# Side-chain swaps in a minibinder against hydroxymethylbilane synthase

The surface that this binder covered on bacterial hydroxymethylbilane synthase was built largely from loops, with adjoining strand and helix segments. It offered aromatic and aliphatic side chains, exposed backbone groups and charges of both signs.

Target sequence: MAKVYKVGTRSSPLALKQVEEVLNALRQFYPAIRVQVVCLDTYGDRDKRIPISDIEGSDFFTREIDEALLRGEIDFGVHSAKDLPDSLRKGLIMAAITKGLEPHDVLISKRGLRLNELPRGAKIGTSSRRRKEGLKGFRPDLNVVDIRGNIGERLTKLDSSDMDGIVTAGCALFRLGLESRITQIILFEIIEPHPLQGALAIVARKEDTNLIKVLSILDSRGKVSI

Starting binder, 84 residues: PPPPALTFLGVTLPLNRAFTREDARAIRRAIARLGLTEEEAFRRHDELEADVKRNYPDNVRAMWLVRVVGDVILSYFAKKRAAQ

Computed backbone of the complex, before any changes:
């Protein structure tokens, strides 16, 4: 009877929320679908080649998910769409790209001040060049510094340091249930978002045509209003 | 049936697509056309928030849009004050 599909993911809180979002969306159309979550970074090499907390947007887990797909260990993988390469590995297909409904970047300021209220020379953390350029274009006096780590680690650094705020993707905060930390949603005139920010990409094996059809219900790339 | 949407000052904000620059411009034009003060605009925003909590109580996307509208209002009046 019902097949149990396996979805591969990282065990990070954000990655798990992204998978949950996909599964919830699938269940709106396929209420009886059975999916088991497989956490691939529990297979991480003890060589400690690359500290996960120091590398945002690394393709390390993209490669690990791709390998698990090709070995048959999982049936589909969920990624942030902006992290995927232009072309997928042979044997894999992009079954869906979801709509990026929360594309804005956001400010989390320690004192609750908005961008135009920040003191001269305020210290704002982000590691994104796109965000740095937008912030400097709006307030050239801002001291924009690099900040690393997952979202929780960045919030801890904000709360425990002399930093005045951080700028990051709003969708990440919403997925983590941290929207109460958002001081300001940064309008596109200040920081233009990455075109795929907030969108999730779902990758599967080309031969799994029934699964591809199921996953494609979430695909935004060819759908127009009825 | 049509997709669910929020309406603010006559501007339709569908829940099935991202907020756009045109949506922000439409809201700014509506504020200007109606001659709203900042207090009046936020009173209308409070009504929107209440409607969303009533009609879409667990909808994260709807609450996100309420927040985006609030930031458009703030930006509009901040620019207006800076232009003095």
């Amino acid at each position: 009877m019902a097949k149990v599909y396996k979805v591969g993911t990282r065990s990070s809180p954000l990655a798990l929320k992204q998978v949950e979002e996909v599964l919830n969306a699938l269940r709106q159309f396929y209420p009886a679908i059975r999916v088991q979550v497989v956490c691939l970074d529990t297979y991480g090499d003890r060589d400690k080649r690359i500290p996960i907390s120091d590398i945002e947007g690394s393709d390390f887990f993209t490669r690990e998910i791709d390998e698990a797909l090709l070995r048959g260990e999982i049936d589909f993988g969920v990624h942030s769409a902006k992290d995927l390469p232009d072309s997928l590995r042979k044997g894999l297909i992009m079954a869906a790209i979801t709509k990026g409904l929360e594309p804005h970047d956001v400010l989390i300021s320690k004192r609750g001040l908005r961008l135009n209220e920040l003191p001269r020379g305020a210290k704002i953390g982000t590691s994104s060049r796109r965000r740095k350029e937008g912030l400097k274009g709006f307030r050239p006096d801002l001291n924009v510094v690099d900040i690393r780590g997952n979202i929780g680690e960045r919030l801890t650094k904000l709360d425990s340091s002399d930093m005045d705020g951080i700028v990051t993707a709003g969708c990440a905060l919403f997925r983590l249930g941290l929207e109460s930390r958002i001081t300001q949603i940064i309008l596109f005139e200040i920081i233009e978002p990455h075109p795929l920010q907030g969108a999730l990409a779902i990758v599967a094996r080309k031969e799994d045509t029934n699964l591809i059809k199921v996953l494609s219900i979430l695909d935004s790339r060819g759908k127009v209003s009825i | 049936p049509p997709p669910p949407a929020l309406t603010f000052l006559g501007v339709t904000l569908p829940l099935n697509r991202a907020f756009t620059r045109e949506d922000a411009r439409a809201i700014r034009r509506a504020i200007a056309r109606l001659g709203l003060t900042e207090e009046e605009a936020f009173r209308r925003h409070d009504e929107l928030e209440a409607d969303v909590k009533r009609n879409y109580p667990d909808n994260v996307r709807a609450m996100w849009l309420v927040r985006v509208v609030g930031d458009v209002i703030l930006s509009y009046f901040a620019k207006k004050r800076a232009a003095q």

The binder's third helix lay across target residues His104, Phe174, Ile182, Ile185 and Leu187 and reached Arg114. A binder loop ran beside the target's Lys99 to His104, and the first helix met its Phe188, Glu189 and Glu192.

All structures and effects on binding were computed with a model, and none was measured. Each variant was made from the best design so far and compared with it, and only beneficial swaps were carried forward.

1. V60S replaced a valine in the binder's third helix that rested against target Phe174. The swap was predicted to be beneficial and was kept. Serine still touched Phe174, so the contacts gave no clear reason, although a smaller side chain may have fitted more easily beside the ring.

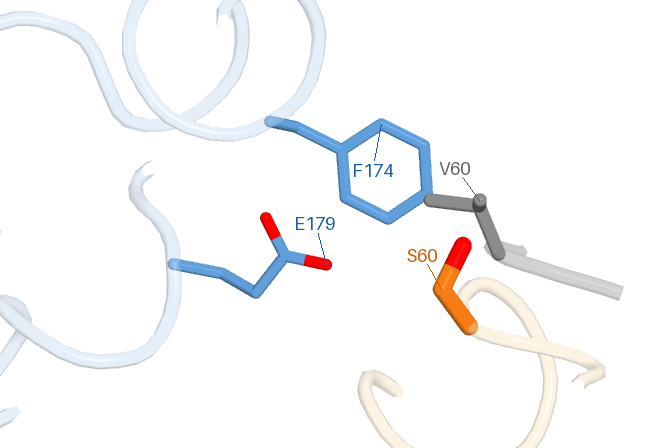
V60S beside target Phe174 and Glu179, with the old side chain in gray, the new one in orange and target residues in blue. Here and below, any dashes link polar atoms that lie close in one sampled model; a bond that most other predictions lack is treated as absent in the text.

2. L15A shortened a binder loop leucine that only grazed target Leu101. It was predicted to be deleterious. Alanine grazed the same residue, but other contacts shifted: binder Ala18 lost target Leu101, Ser60 lost target Phe174, and Trp64 exchanged target Val106 for His104. The leucine's bulk may have helped to position the binder's other interface residues.

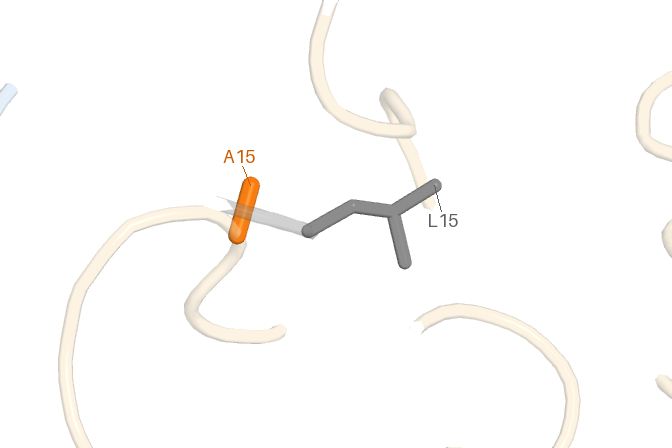
L15A, with no target residue close enough to be drawn.

3. In the same loop, R17Y exchanged an arginine that had only marginal contact with target Leu101. The predicted effect was deleterious. Tyrosine brushed target Lys99 and Leu101 without packing firmly on either, and these contacts did not explain the decline.

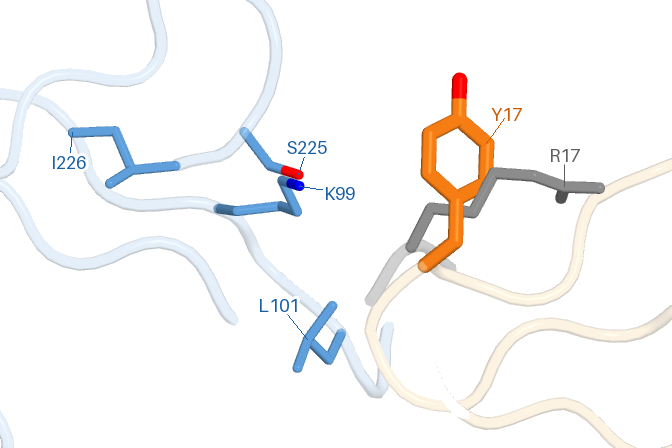
R17Y with target Lys99, Leu101, Ser225 and Ile226.

4. N16D placed a negative charge at a binder loop position whose backbone was hydrogen-bonded to target Lys99. This variant was predicted to be neutral. Aspartate retained the bond, probably because it closely matches asparagine in shape and the interaction relied on the main chain.

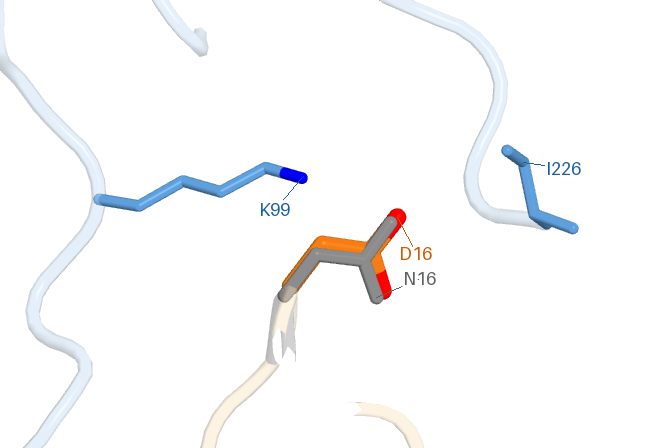
N16D with target Lys99 and Ile226.

5. N16Q lengthened the same asparagine, backbone-bonded to target Lys99, by a methylene group. A deleterious effect was predicted. The bond survived, but binder Trp64 lost contact with target Gly170. Taken with the aspartate variant, this suggested that length mattered more than charge here.

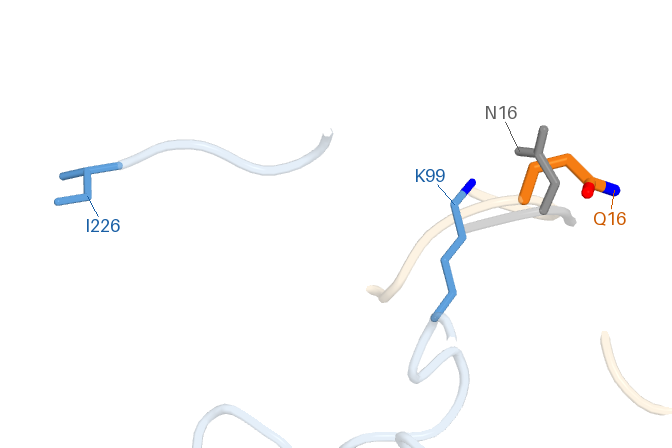
N16Q with target Lys99 and Ile226.

6. V68L enlarged a third-helix valine that, in the best design so far, lay against target Ile185. The swap was predicted to be beneficial and joined V60S. Leucine touched both Ile185 and His104 of the target, and its longer hydrophobic side chain probably filled the space between them more completely.

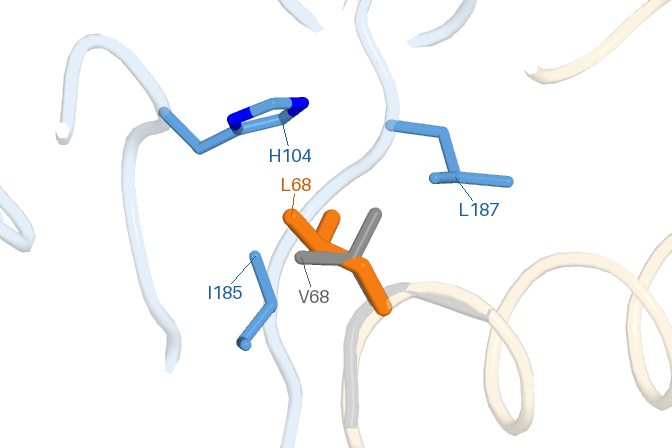
V68L with target His104, Ile185 and Leu187.

7. A18M altered a binder loop alanine that sat against target Leu101 and Pro103. It was predicted to be strongly deleterious. Methionine kept Pro103 and reached target Phe188, but both it and binder Arg61 ceased to pack against Leu101. The long side chain may have wedged the binder away from a target loop that alanine could approach closely.

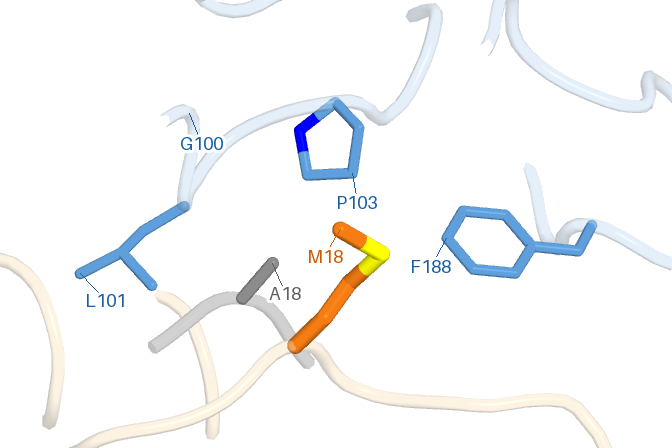
A18M with target Gly100, Leu101, Pro103 and Phe188.

8. T20Y put an aromatic ring in place of a binder loop threonine that skimmed target Phe188. The prediction was strongly deleterious. Tyrosine engaged Phe188 no better. Binder Arg67 gained contact with target Ile185, while binder Arg61 lost its packing against target Leu101 and its salt bridge to Glu102. Accommodating the ring may have shifted the way the binder sat.

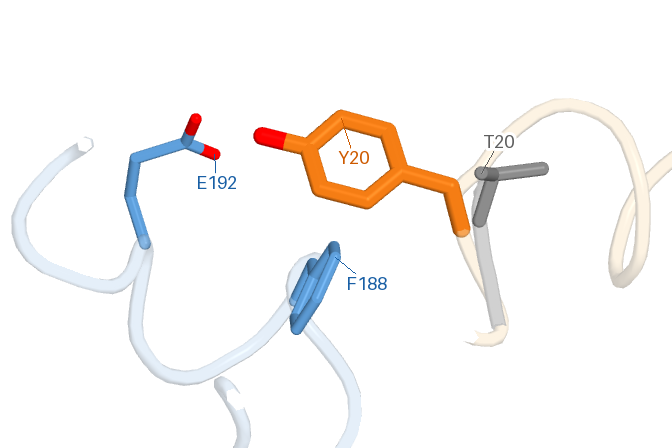
T20Y with target Phe188 and Glu192.

9. L15V changed the binder loop leucine that lay just within reach of target Leu101. The swap was predicted to be neutral. Valine made the same glancing contact, and binder Ala18 lost Leu101, as it had with L15A, so that loss alone was unlikely to explain the earlier result. A branched hydrophobic side chain seemed to supply support that alanine could not.

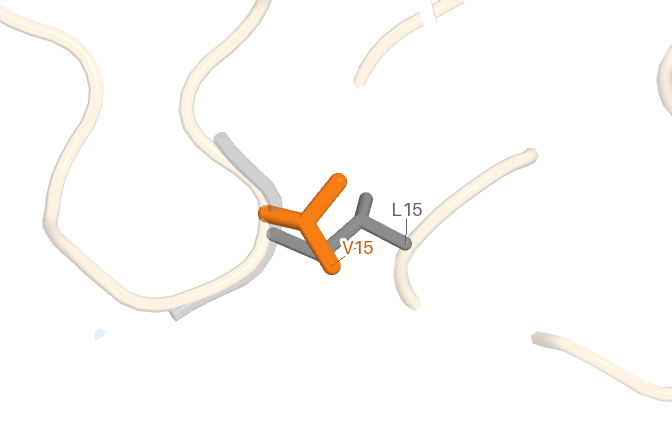
L15V, with no target residue near enough to be shown.

10. F19D replaced the binder loop phenylalanine that leaned on target His104. This variant was predicted to be strongly deleterious. The binder could not be placed reliably on the target, so no new contacts could be assigned. A small, charged carboxylate was presumably a poor substitute for a broad nonpolar ring.

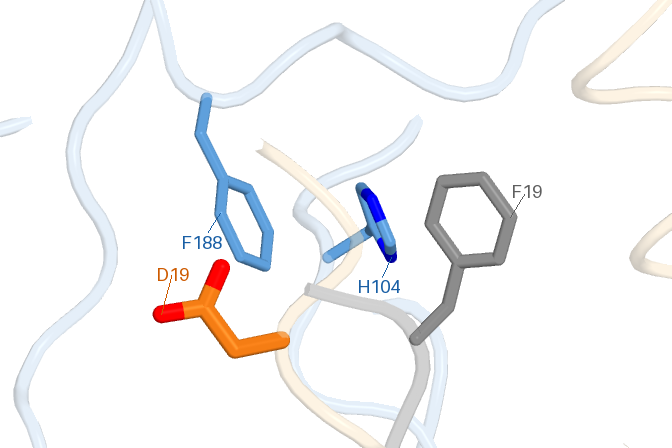
F19D with target His104 and Phe188.

11. S60M lengthened the third-helix serine that touched target Phe174. A strongly deleterious effect was predicted. Methionine kept that contact and extended to target Glu179. Since serine had also outperformed valine, the site probably had little room for bulk, particularly nonpolar bulk beside a carboxylate.

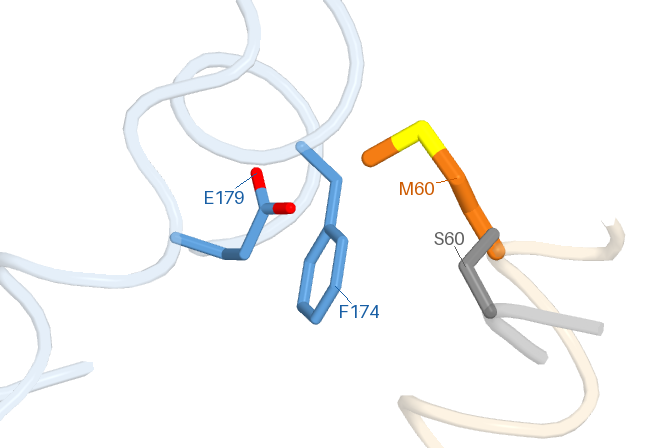
S60M with target Phe174 and Glu179.

12. F19N substituted an uncharged amide for the binder ring that lay on target His104. It was predicted to be strongly deleterious. Asparagine made only faint contact with target Pro103, His104 and Phe188. Because charged and uncharged replacements both fared badly, loss of the ring's packing was the likeliest shared cause.

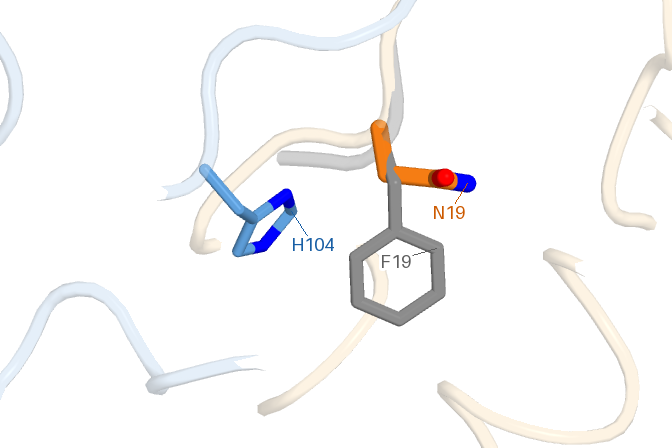
F19N with target His104.

13. W64N exchanged a third-helix tryptophan that contacted target Glu102, Val106, Gly170, Phe174, Ile182 and Ile185. The swap was predicted to be strongly deleterious. Asparagine hydrogen-bonded to Glu102 but packed only against Phe174 and Ile185. Binder Arg67 and Asp71 gained contact with target Ile185 and Leu187, respectively. However, binder Ala18 lost target Leu101, Ser60 lost target Phe174, and Arg67 lost its bond to the target's Glu179 backbone. A small polar group apparently could not fill the wide, largely hydrophobic patch that the indole had covered.

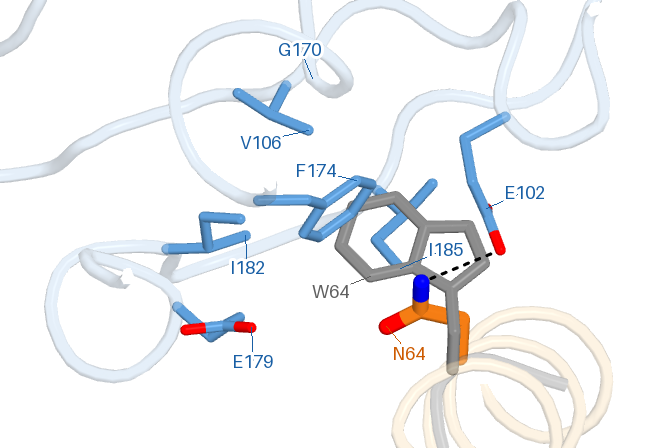
W64N with target Glu102, Val106, Gly170, Phe174, Ile182 and Ile185.

14. D71E extended a third-helix aspartate that formed a salt bridge with target Arg114 and a hydrogen bond to the backbone of target Ile185. Predicted to be beneficial, it was carried forward with V60S/V68L. Glutamate preserved both interactions and the existing packing against Ile185, and added target Gln184 and Leu187, although binder Leu74 lost touch with Arg114. The extra methylene probably improved packing while leaving the charge within reach of its partner.

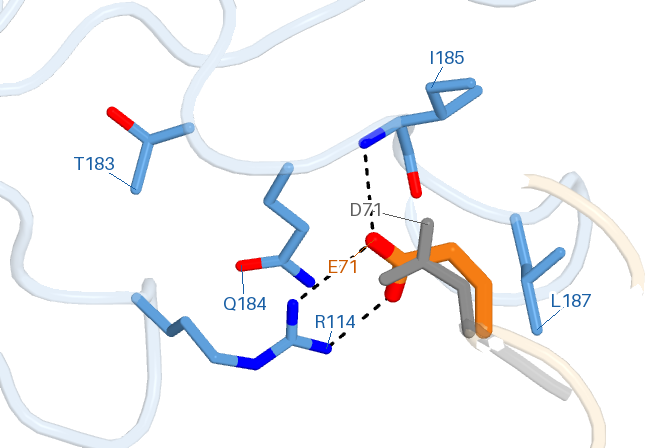
D71E with target Arg114, Thr183, Gln184, Ile185 and Leu187.

15. R67I replaced a third-helix arginine that hydrogen-bonded to the target backbone at Glu179 and Ile182 and lay along target Ile182 and Ile185. The predicted effect was strongly deleterious. Isoleucine retained only the Ile185 contact. Binder Trp64 also lost target Val106 and Glu179, while binder Asn16 gained a bond to the target's Ile226 backbone. The likely cause was that isoleucine has neither the reach nor the side-chain donors with which arginine engages backbone carbonyls.

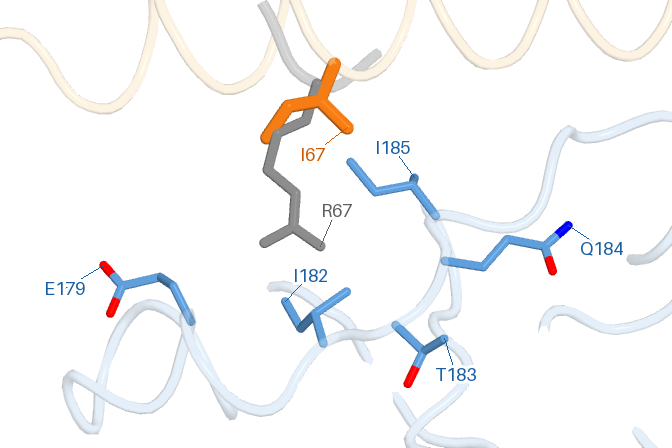
R67I with target Glu179, Ile182, Thr183, Gln184 and Ile185.

16. S60P introduced proline in place of the third-helix serine next to target Phe174. It was predicted to be neutral. Proline maintained that contact, which suggested that the position called for a compact residue and did not depend on the serine hydroxyl.

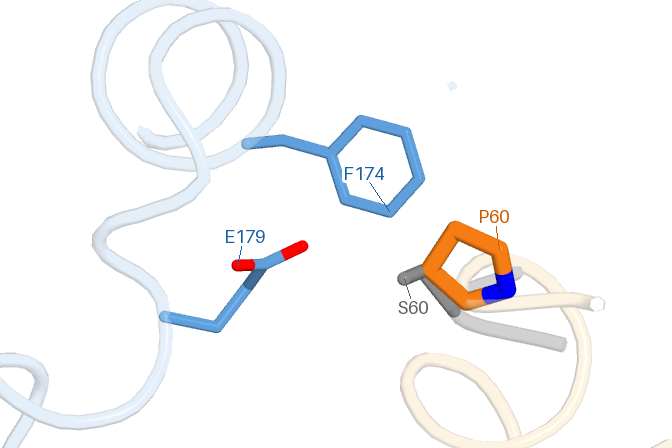
S60P with target Phe174 and Glu179.

17. R21K altered a first-helix arginine that lay against target Phe188, hydrogen-bonded to its backbone and formed a salt bridge with target Glu192. The prediction was neutral. Lysine gave up the hydrogen bond but kept the packing and the salt bridge, so a long, positively charged side chain appeared sufficient.

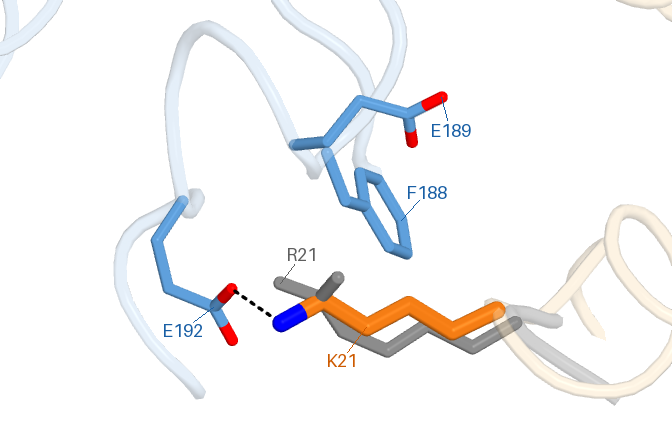
R21K with target Phe188, Glu189 and Glu192.

The best design overall was variant 14, carrying V60S/V68L/D71E. It ranked far above the starting design in predicted binding, and its interface was modelled with confidence.

Final sequence: PPPPALTFLGVTLPLNRAFTREDARAIRRAIARLGLTEEEAFRRHDELEADVKRNYPDNSRAMWLVRLVGEVILSYFAKKRAAQ

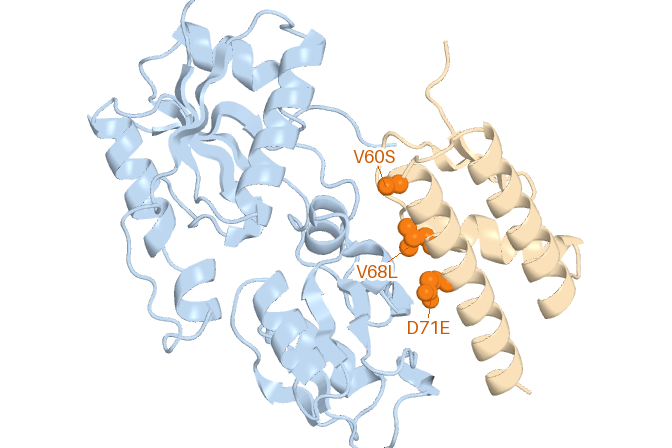
The final complex, with the target in pale blue, the binder in pale orange and the side chains changed by V60S/V68L/D71E as orange spheres.

For this target, the predictions favored an interface carried by the binder's third helix. It placed a large aromatic residue, Trp64, on the patch around target Phe174, and a long hydrogen-bond donor, Arg67, against exposed target backbone. Leucine was preferred to valine at binder position 68, between target His104 and Ile185, and glutamate to aspartate at position 71, opposite target Arg114. Position 60 did best with a compact serine or proline.

In the binder loop, the predictions favored a ring at position 19 against target His104, a small residue at 18, asparagine or aspartate at 16, and leucine or valine at 15. Either arginine or lysine served at first-helix position 21, facing target Glu192. The predictions argued against adding bulk at binder positions 16, 18, 20 and 60, placing tyrosine at 17 or alanine at 15, trading Phe19 or Trp64 for small polar residues, and giving up the backbone hydrogen bonds made by Arg67.